# Fitting a minibinder to a Nocardia EFTu-like domain

How does a helical binder cover exposed hydrophobic side chains while satisfying the charges around them? That is the problem at this site on a Nocardia translation elongation factor EFTu-like domain-containing protein, where strands and loops place phenylalanine, leucine and isoleucine beside arginines and carboxylates.

Target sequence: MTEVNFTVTDVFDIQTRDGLLVAGQLVSGEITAGDVLRNATTGKPVTVLGVEFHSSREPGRFTLIIDRRDHAHIQVGQHLEGPR

Starting 94-residue minibinder: SDKELEELKKEAEELIKKDAAKNIKSVGQVLVDIAKDFPGEKGIKIFRELLRKMLKNLPSEDDVLYLLMHLKVALPEELREKFGVDEVFKEAEQ

Folding the sequences together gives this model.
């Protein structure tokens, strides 16, 4: 399985949603709910609660729903990685 | 074609009228289709008209932020600039 690489382009904290919304670009691999990725810069774990798609016209552009406890480990421009 | 653009406009207007907050993703997708398929002056006008109508009908700031997120993820920066997305959101803050 191709190793996951996802570049963070935006972070949205919307109070009425169940998690941190981390938008980005999938560079390689696949991401599904339940995956535990790591921040490539810090090594810290990031738990994916869900995946939210916006348009089939921009493949690889989607939003991860991230456990809010991982909030401090995510900044725009960082990469999330790991084996599936 | 102008007919296809008018059909997209009617689709979005119906979704906004029915329940703007429940239809954020659907209206957002129509906006994306307009921006990508109708990048001319008429498409820009209709896109901005629909976005203003949507923002007027969304009941909460969280819904507005969610729509903004959808458009930022679904539209390349070049198209967002061409269609004046940030300008419309900024005027709605008033």
């Amino acid at each position: 399985m191709t190793e996951v690489n996802f570049t963070v382009t935006d972070v949205f904290d919307i109070q009425t949603r169940d998690g941190l919304l981390v938008a980005g670009q999938l560079v390689s691999g696949e991401i599904t709910a339940g995956d535990v990725l790591r921040n490539a810069t810090t090594g810290k774990p990031v738990t994916v609660l869900g995946v939210e798609f916006h348009s089939s016209r921009e493949p690889g552009r989607f939003t991860l729903i991230i456990d809010r406890r991982d909030h401090a480990h995510i900044q725009v421009g960082q990469h999330l990685e790991g084996p599936r | 074609s102008d007919k296809e653009l008018e059909e997209l406009k009617k689709e979005a207007e119906e979704l906004i009228k029915k329940d703007a907050a429940k239809n954020i993703k659907s209206v957002g997708q129509v906006l994306v289709d307009i921006a990508k398929d109708f990048p001319g002056e008429k498409g820009i006008k209709i896109f901005r008209e629909l976005l203003r109508k949507m923002l007027k009908n969304l009941p909460s700031e969280d819904d507005v932020l969610y729509l903004l997120m959808h458009l930022k993820v679904a539209l390349p920066e070049e198209l967002r600039e061409k269609f004046g997305v940030d300008e419309v959101f900024k005027e709605a803050e008033q």

All structures and binding effects described here are computed, not measured. Residues belong to the binder unless marked as the target's. Each candidate is built on, and compared with, the best design so far, called the incumbent.

## 1. V73G and P76H

Q: Is V73G with P76H a gain, a loss or neutral for binding?

A: A large predicted loss. In the incumbent, V73 on helix 4 rests against target H54, R61 and F62, and loop residue P76 meets target E58. The candidate has no reliable pose. Glycine may both empty the contact and loosen the helix, but neither mutation is tested alone.

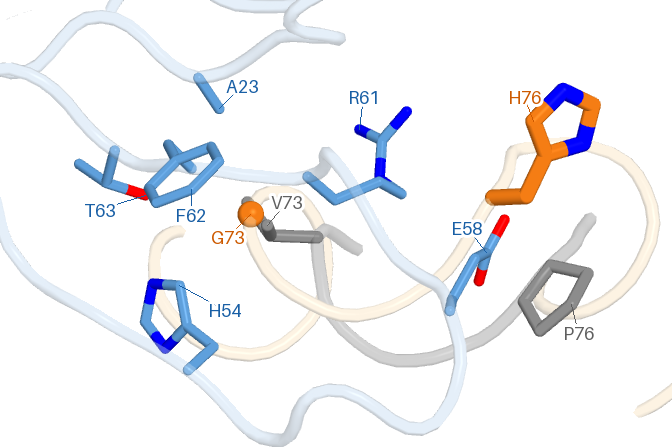
V73G and P76H near target H54, E58, R61 and F62, with old side chains gray, new ones orange and target residues blue. Only one of the repeated predictions is pictured each time, with dashes for its possible hydrogen bonds; a bond that most other predictions lack is treated as absent in the text.

## 2. V32W, D33L and K72Y

Q: Do V32W, D33L and K72Y impair binding?

A: Yes, predicted binding is severely impaired. V32 only grazes target S55, but D33 and K72 form salt bridges with target R57 and D10, respectively. Uncharged replacements cannot keep those bridges, which may explain why no clear pose emerges.

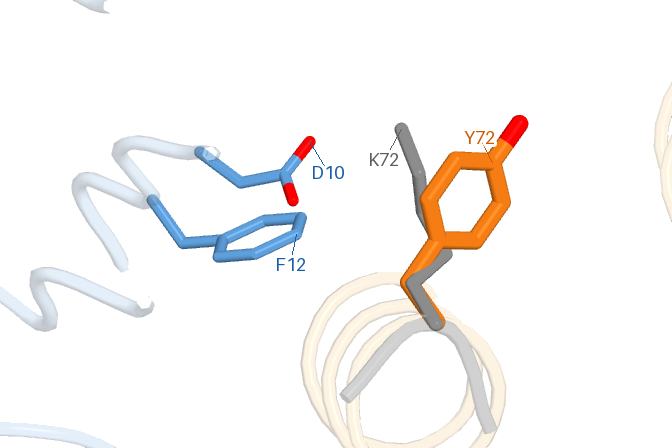
K72Y beside target D10 and F12.

## 3. Q29F, K36E and D37E

Q: Would Q29F, K36E and D37E make the binder better?

A: Probably not; it looks far worse and cannot be placed confidently. On helix 2, Q29 brushes target H54, S55 and R57, K36 pairs with target E58, and D37 pairs with target R57. Reversing the charge at 36 plausibly turns attraction into repulsion, though the other mutations may contribute.

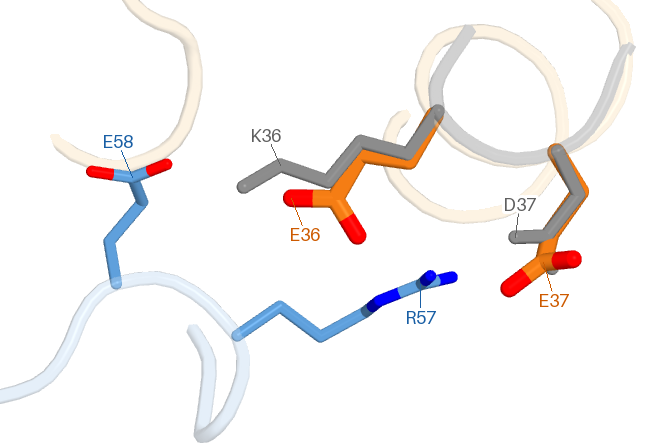
K36E and D37E overlaid on the incumbent's pose, near target R57 and E58.

## 4. K17E and A74P

Q: Do K17E and A74P give a better or a worse binder?

A: A better binder, by prediction, and both mutations carry forward. Loop residue A74 skims the target, whereas P74 packs against target H54, and V73 gains target F12 and A23. Backbone hydrogen bonds linking K36 to target R57 and K72 to target R61 disappear, as does P76's contact with target E58. Proline may stiffen the loop helpfully, but K17E, despite making no steady contact, cannot be ruled out.

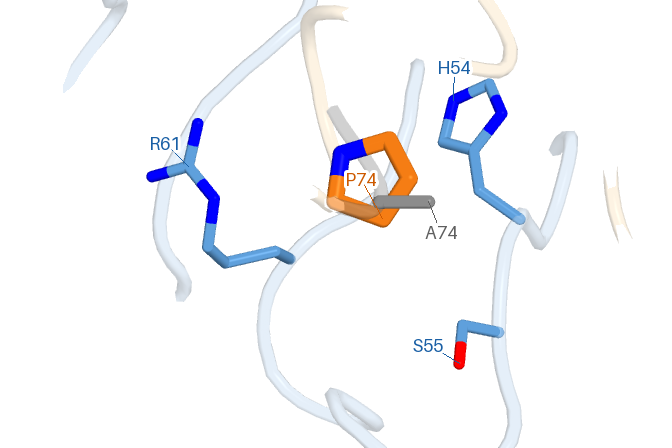
A74P beside target H54, S55 and R61.

## 5. D37T and D63L

Q: Do D37T and D63L weaken or strengthen the association?

A: They are predicted to weaken it greatly, leaving the pose uncertain. D37 bridges to target R57, and D63 lightly touches target R17. Removing negative charge near these arginines is a likely cost.

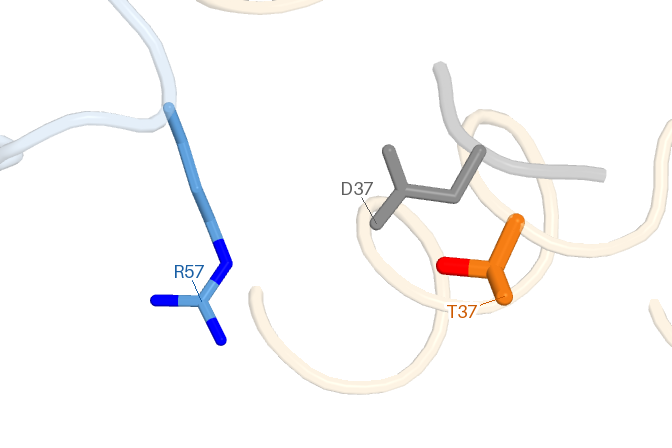
D37T beside target R57.

## 6. L65M, K72R and V73Y

Q: Is combining L65M, K72R and V73Y a gain, a loss or neutral?

A: A large computed loss, with no dependable pose. L65 covers target F12 and I14, K72 pairs with target D10, and V73 nestles among target F12, A23, H54, R61 and F62. Tyrosine may be too large for that space, although the more conservative mutations could also matter.

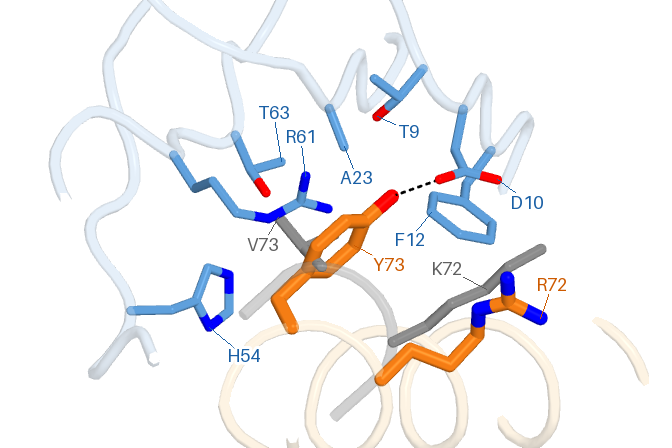
V73Y and K72R near target D10, F12, H54 and R61.

## 7. D62S, Y66K and M69T

Q: Does binding suffer with D62S, Y66K and M69T?

A: Yes, modelled binding suffers badly, and no pose is convincing. D62 hydrogen-bonds to target T16, while Y66 lies on target I14 and R17 and hydrogen-bonds to target E52. M69 touches target F12, L21, H54 and T63. The replacements probably sacrifice both nonpolar coverage and polar fit along helix 4.

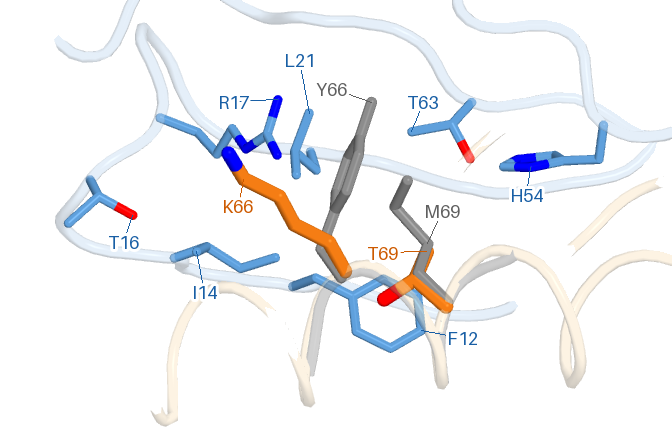
M69T and Y66K overlaid on the incumbent's pose, near target F12, I14, R17 and L21.

## 8. Y66M, M69L and P74T

Q: Would Y66M, M69L and P74T improve the binder?

A: Probably not; it looks much worse, with no settled placement. The mutations remove the Y66 hydroxyl that meets target E52, branch the side chain facing target F12, and replace the proline against target H54. This suggests that hydrophobicity alone is not enough.

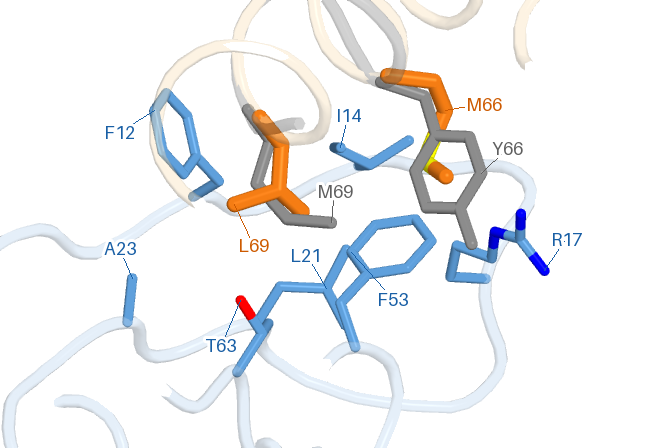
M69L and Y66M near target F12, I14, R17 and L21.

## 9. Y66P and V73A

Q: Is the binder better or worse with Y66P and V73A?

A: Far worse in prediction, without a trustworthy pose. Proline removes the aromatic ring lying on target I14 and R17 and may distort helix 4. Alanine probably underfills valine's space beside target R61.

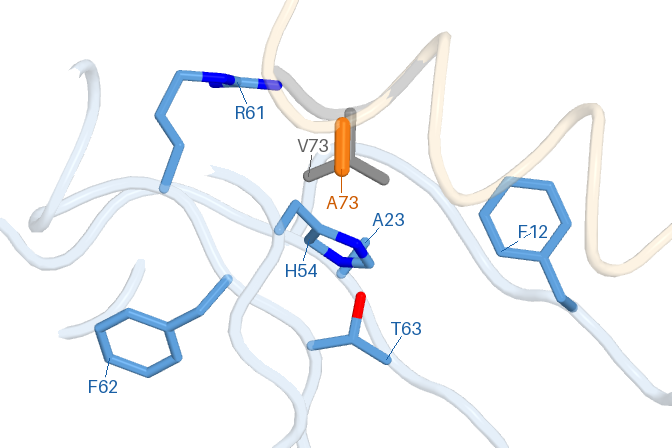
V73A overlaid on the incumbent's pose, near target F12, A23, H54 and R61.

## 10. D63Y and P74H

Q: Do D63Y and P74H strengthen or weaken the association?

A: They sharply weaken the predicted association, and the pose is unresolved. D63 sits near target R17, and P74 leans on target H54. Added bulk, lost charge or a looser loop could each be responsible.

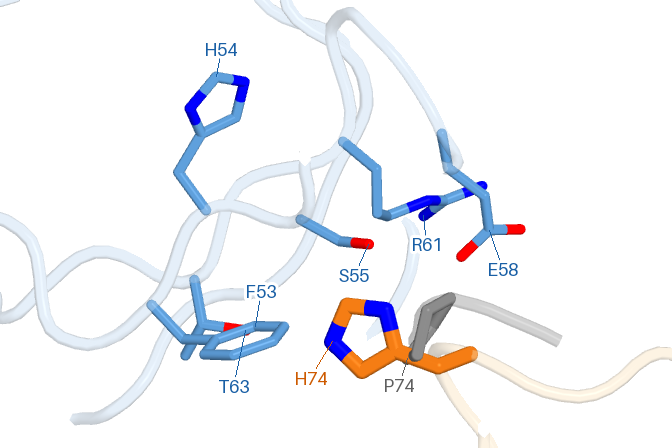
P74H near target F53, H54 and S55.

## 11. V32R, L65V and Y66D

Q: Gain, loss or neutral: what do V32R, L65V and Y66D bring?

A: A large expected loss, with no credible docking. V32 is peripheral, near target S55, whereas L65 and Y66 both cover target I14. Shorter side chains probably expose that patch, and D66 could repel target E52.

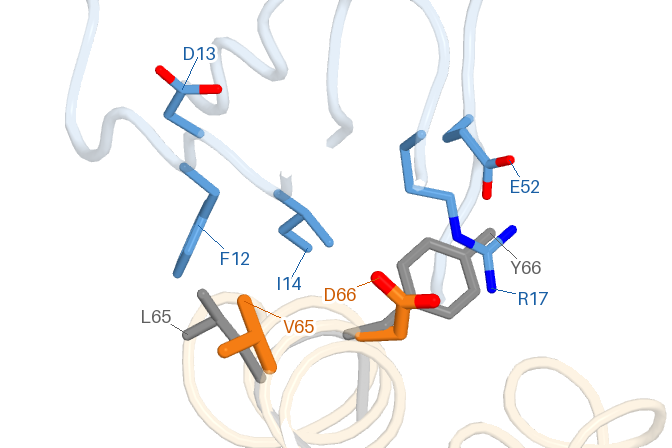
L65V and Y66D overlaid on the incumbent's pose, near target F12, I14 and E52.

## 12. E11K, K36Y and E61K

Q: Do E11K, K36Y and E61K impair binding?

A: No, predicted binding improves greatly, and this candidate becomes the incumbent. Y36 keeps the packing against target R57 and exchanges lysine's salt bridge to target E58 for a hydrogen bond. Tyrosine seems suited to this loop, offering a ring to arginine and a hydroxyl to glutamate.

Meanwhile M69, H70 and V73 gain target F53, M69 leaves target L21 and H54, and D62 loses its packing with target T16. Positions 11 and 61 make no steady contact before or after, but they shift the net charge, so the credit stays with the whole set.

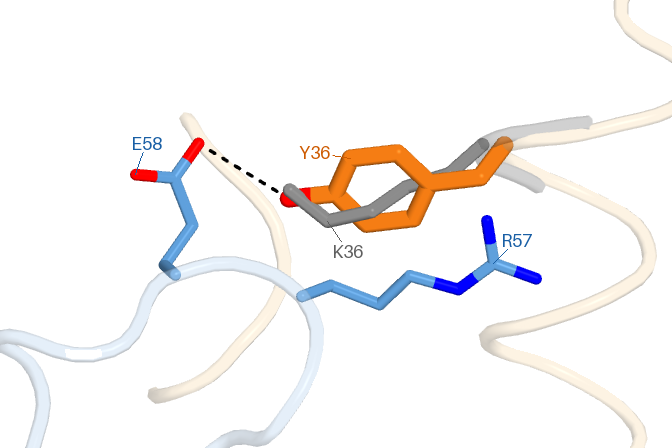
K36Y beside target R57 and E58.

## 13. D2E, H70R and E93S

Q: Would D2E, H70R and E93S make the binder better?

A: Probably, yes; predicted binding improves, and all three mutations are kept. R70 lies against target F53 as H70 does, and D62 regains its packing with target T16. Positions 2 and 93 have no lasting target contact. These small differences do not clearly explain the gain.

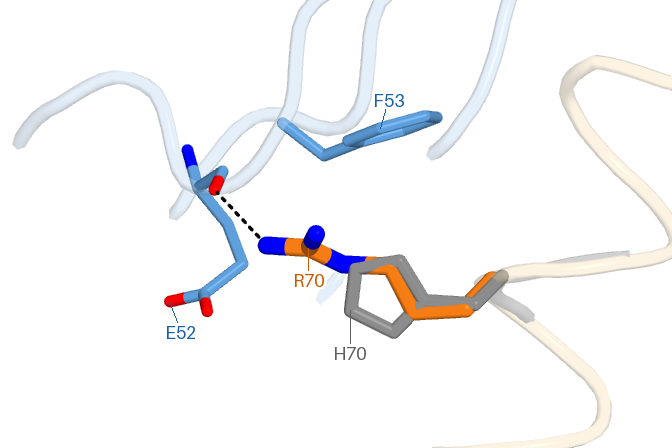
H70R beside target E52 and F53.

## 14. K18N, L65K and P74A

Q: Do K18N, L65K and P74A yield a better or a worse binder?

A: A much worse one, as modelled. K65 keeps leucine's contact with target I14 but loses target F12. Positions 69, 70 and 74 switch from target F53 to H54, and V73 also loses target F53. Position 18 stays outside the interface. Poorer coverage of the target's phenylalanines is a plausible cause.

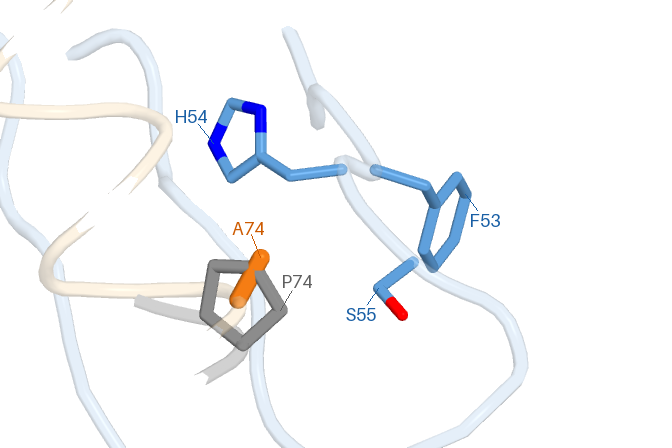
P74A near target F53, H54 and S55.

## 15. N57E, M69Y and P74G

Q: Do N57E, M69Y and P74G weaken or strengthen the association?

A: They weaken it greatly in prediction. Y69 gains target L21 and hydrogen bonds to target E52 and T63, while K25 and R70 form salt bridges with target E52. However, Y69 loses target F53, which G74 now only grazes. Y36 loses its hydrogen bond to target E58, L65 leaves target F12, and Y66 leaves target L21. Binder position 57 makes no steady contact. The new polar bonds apparently cannot repay the disrupted packing.

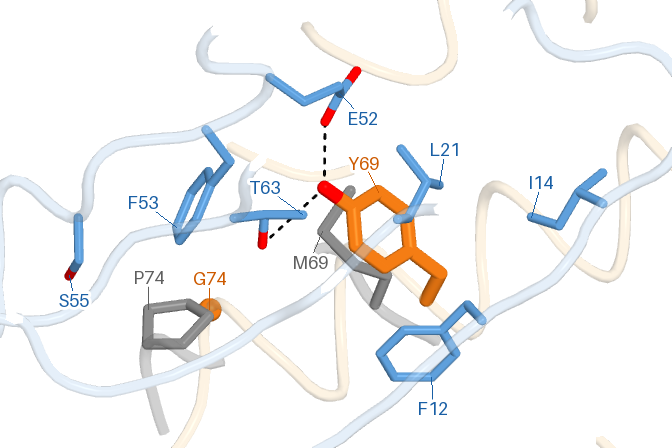
M69Y and P74G near target F12, E52, F53 and T63.

## 16. D62N, L65F and Y66W

Q: Are D62N, L65F and Y66W together a gain, a loss or neutral?

A: A large predicted loss, with no well-defined pose. Asparagine may alter D62's hydrogen bonding to target T16, larger rings may crowd target I14, and tryptophan lacks the hydroxyl that Y66 offers target E52.

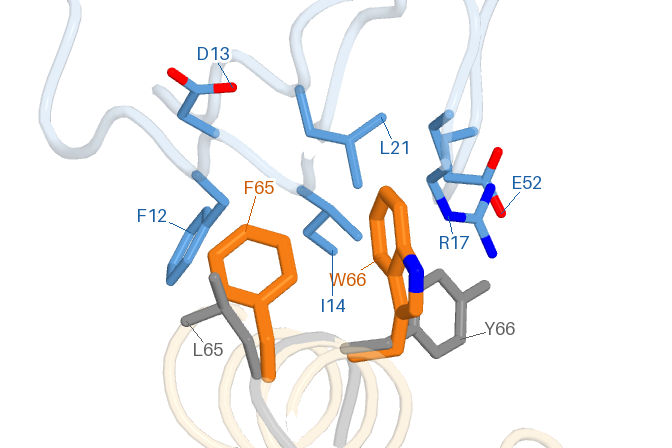
Y66W and L65F overlaid on the incumbent's pose, near target F12, I14 and E52.

## What this target wants

The best design is candidate 13, predicted to bind far better than the start. It carries D2E, E11K, K17E, K36Y, E61K, H70R, A74P and E93S.

Final sequence: SEKELEELKKKAEELIEKDAAKNIKSVGQVLVDIAYDFPGEKGIKIFRELLRKMLKNLPSKDDVLYLLMRLKVPLPEELREKFGVDEVFKEASQ

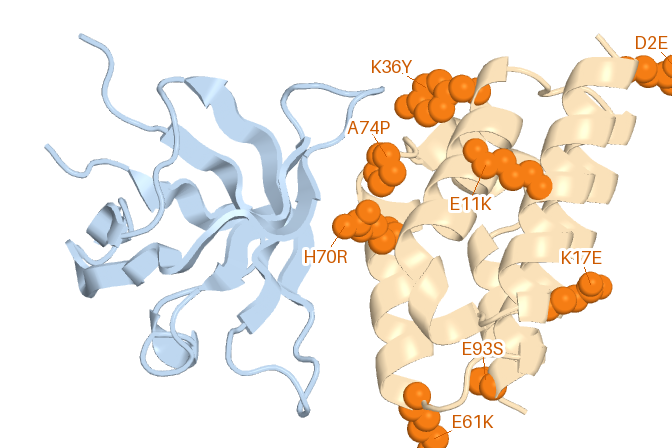
The final complex, with the target pale blue, the binder pale orange and side chains that differ from the start as orange spheres.

Because every candidate combines mutations, preferences at single positions are inferences. The predictions favor a closely fitted center on helix 4: leucine at 65 over target F12 and I14, tyrosine at 66 reaching target E52, and flexible methionine at 69 against target F12 and F53. The long R70, compact V73 and rigid loop residue P74 complete the cover of target F53.

Around that center, they favor complementary polar groups: D62 for target T16, K72 for target D10, D33 and D37 for target R57, and Y36 for target R57 and E58. They disfavor combinations that remove those aspartates, resize or add charge to the central hydrophobic side chains, put proline or glycine inside helix 4, or trade phenylalanine packing for extra polar bonds.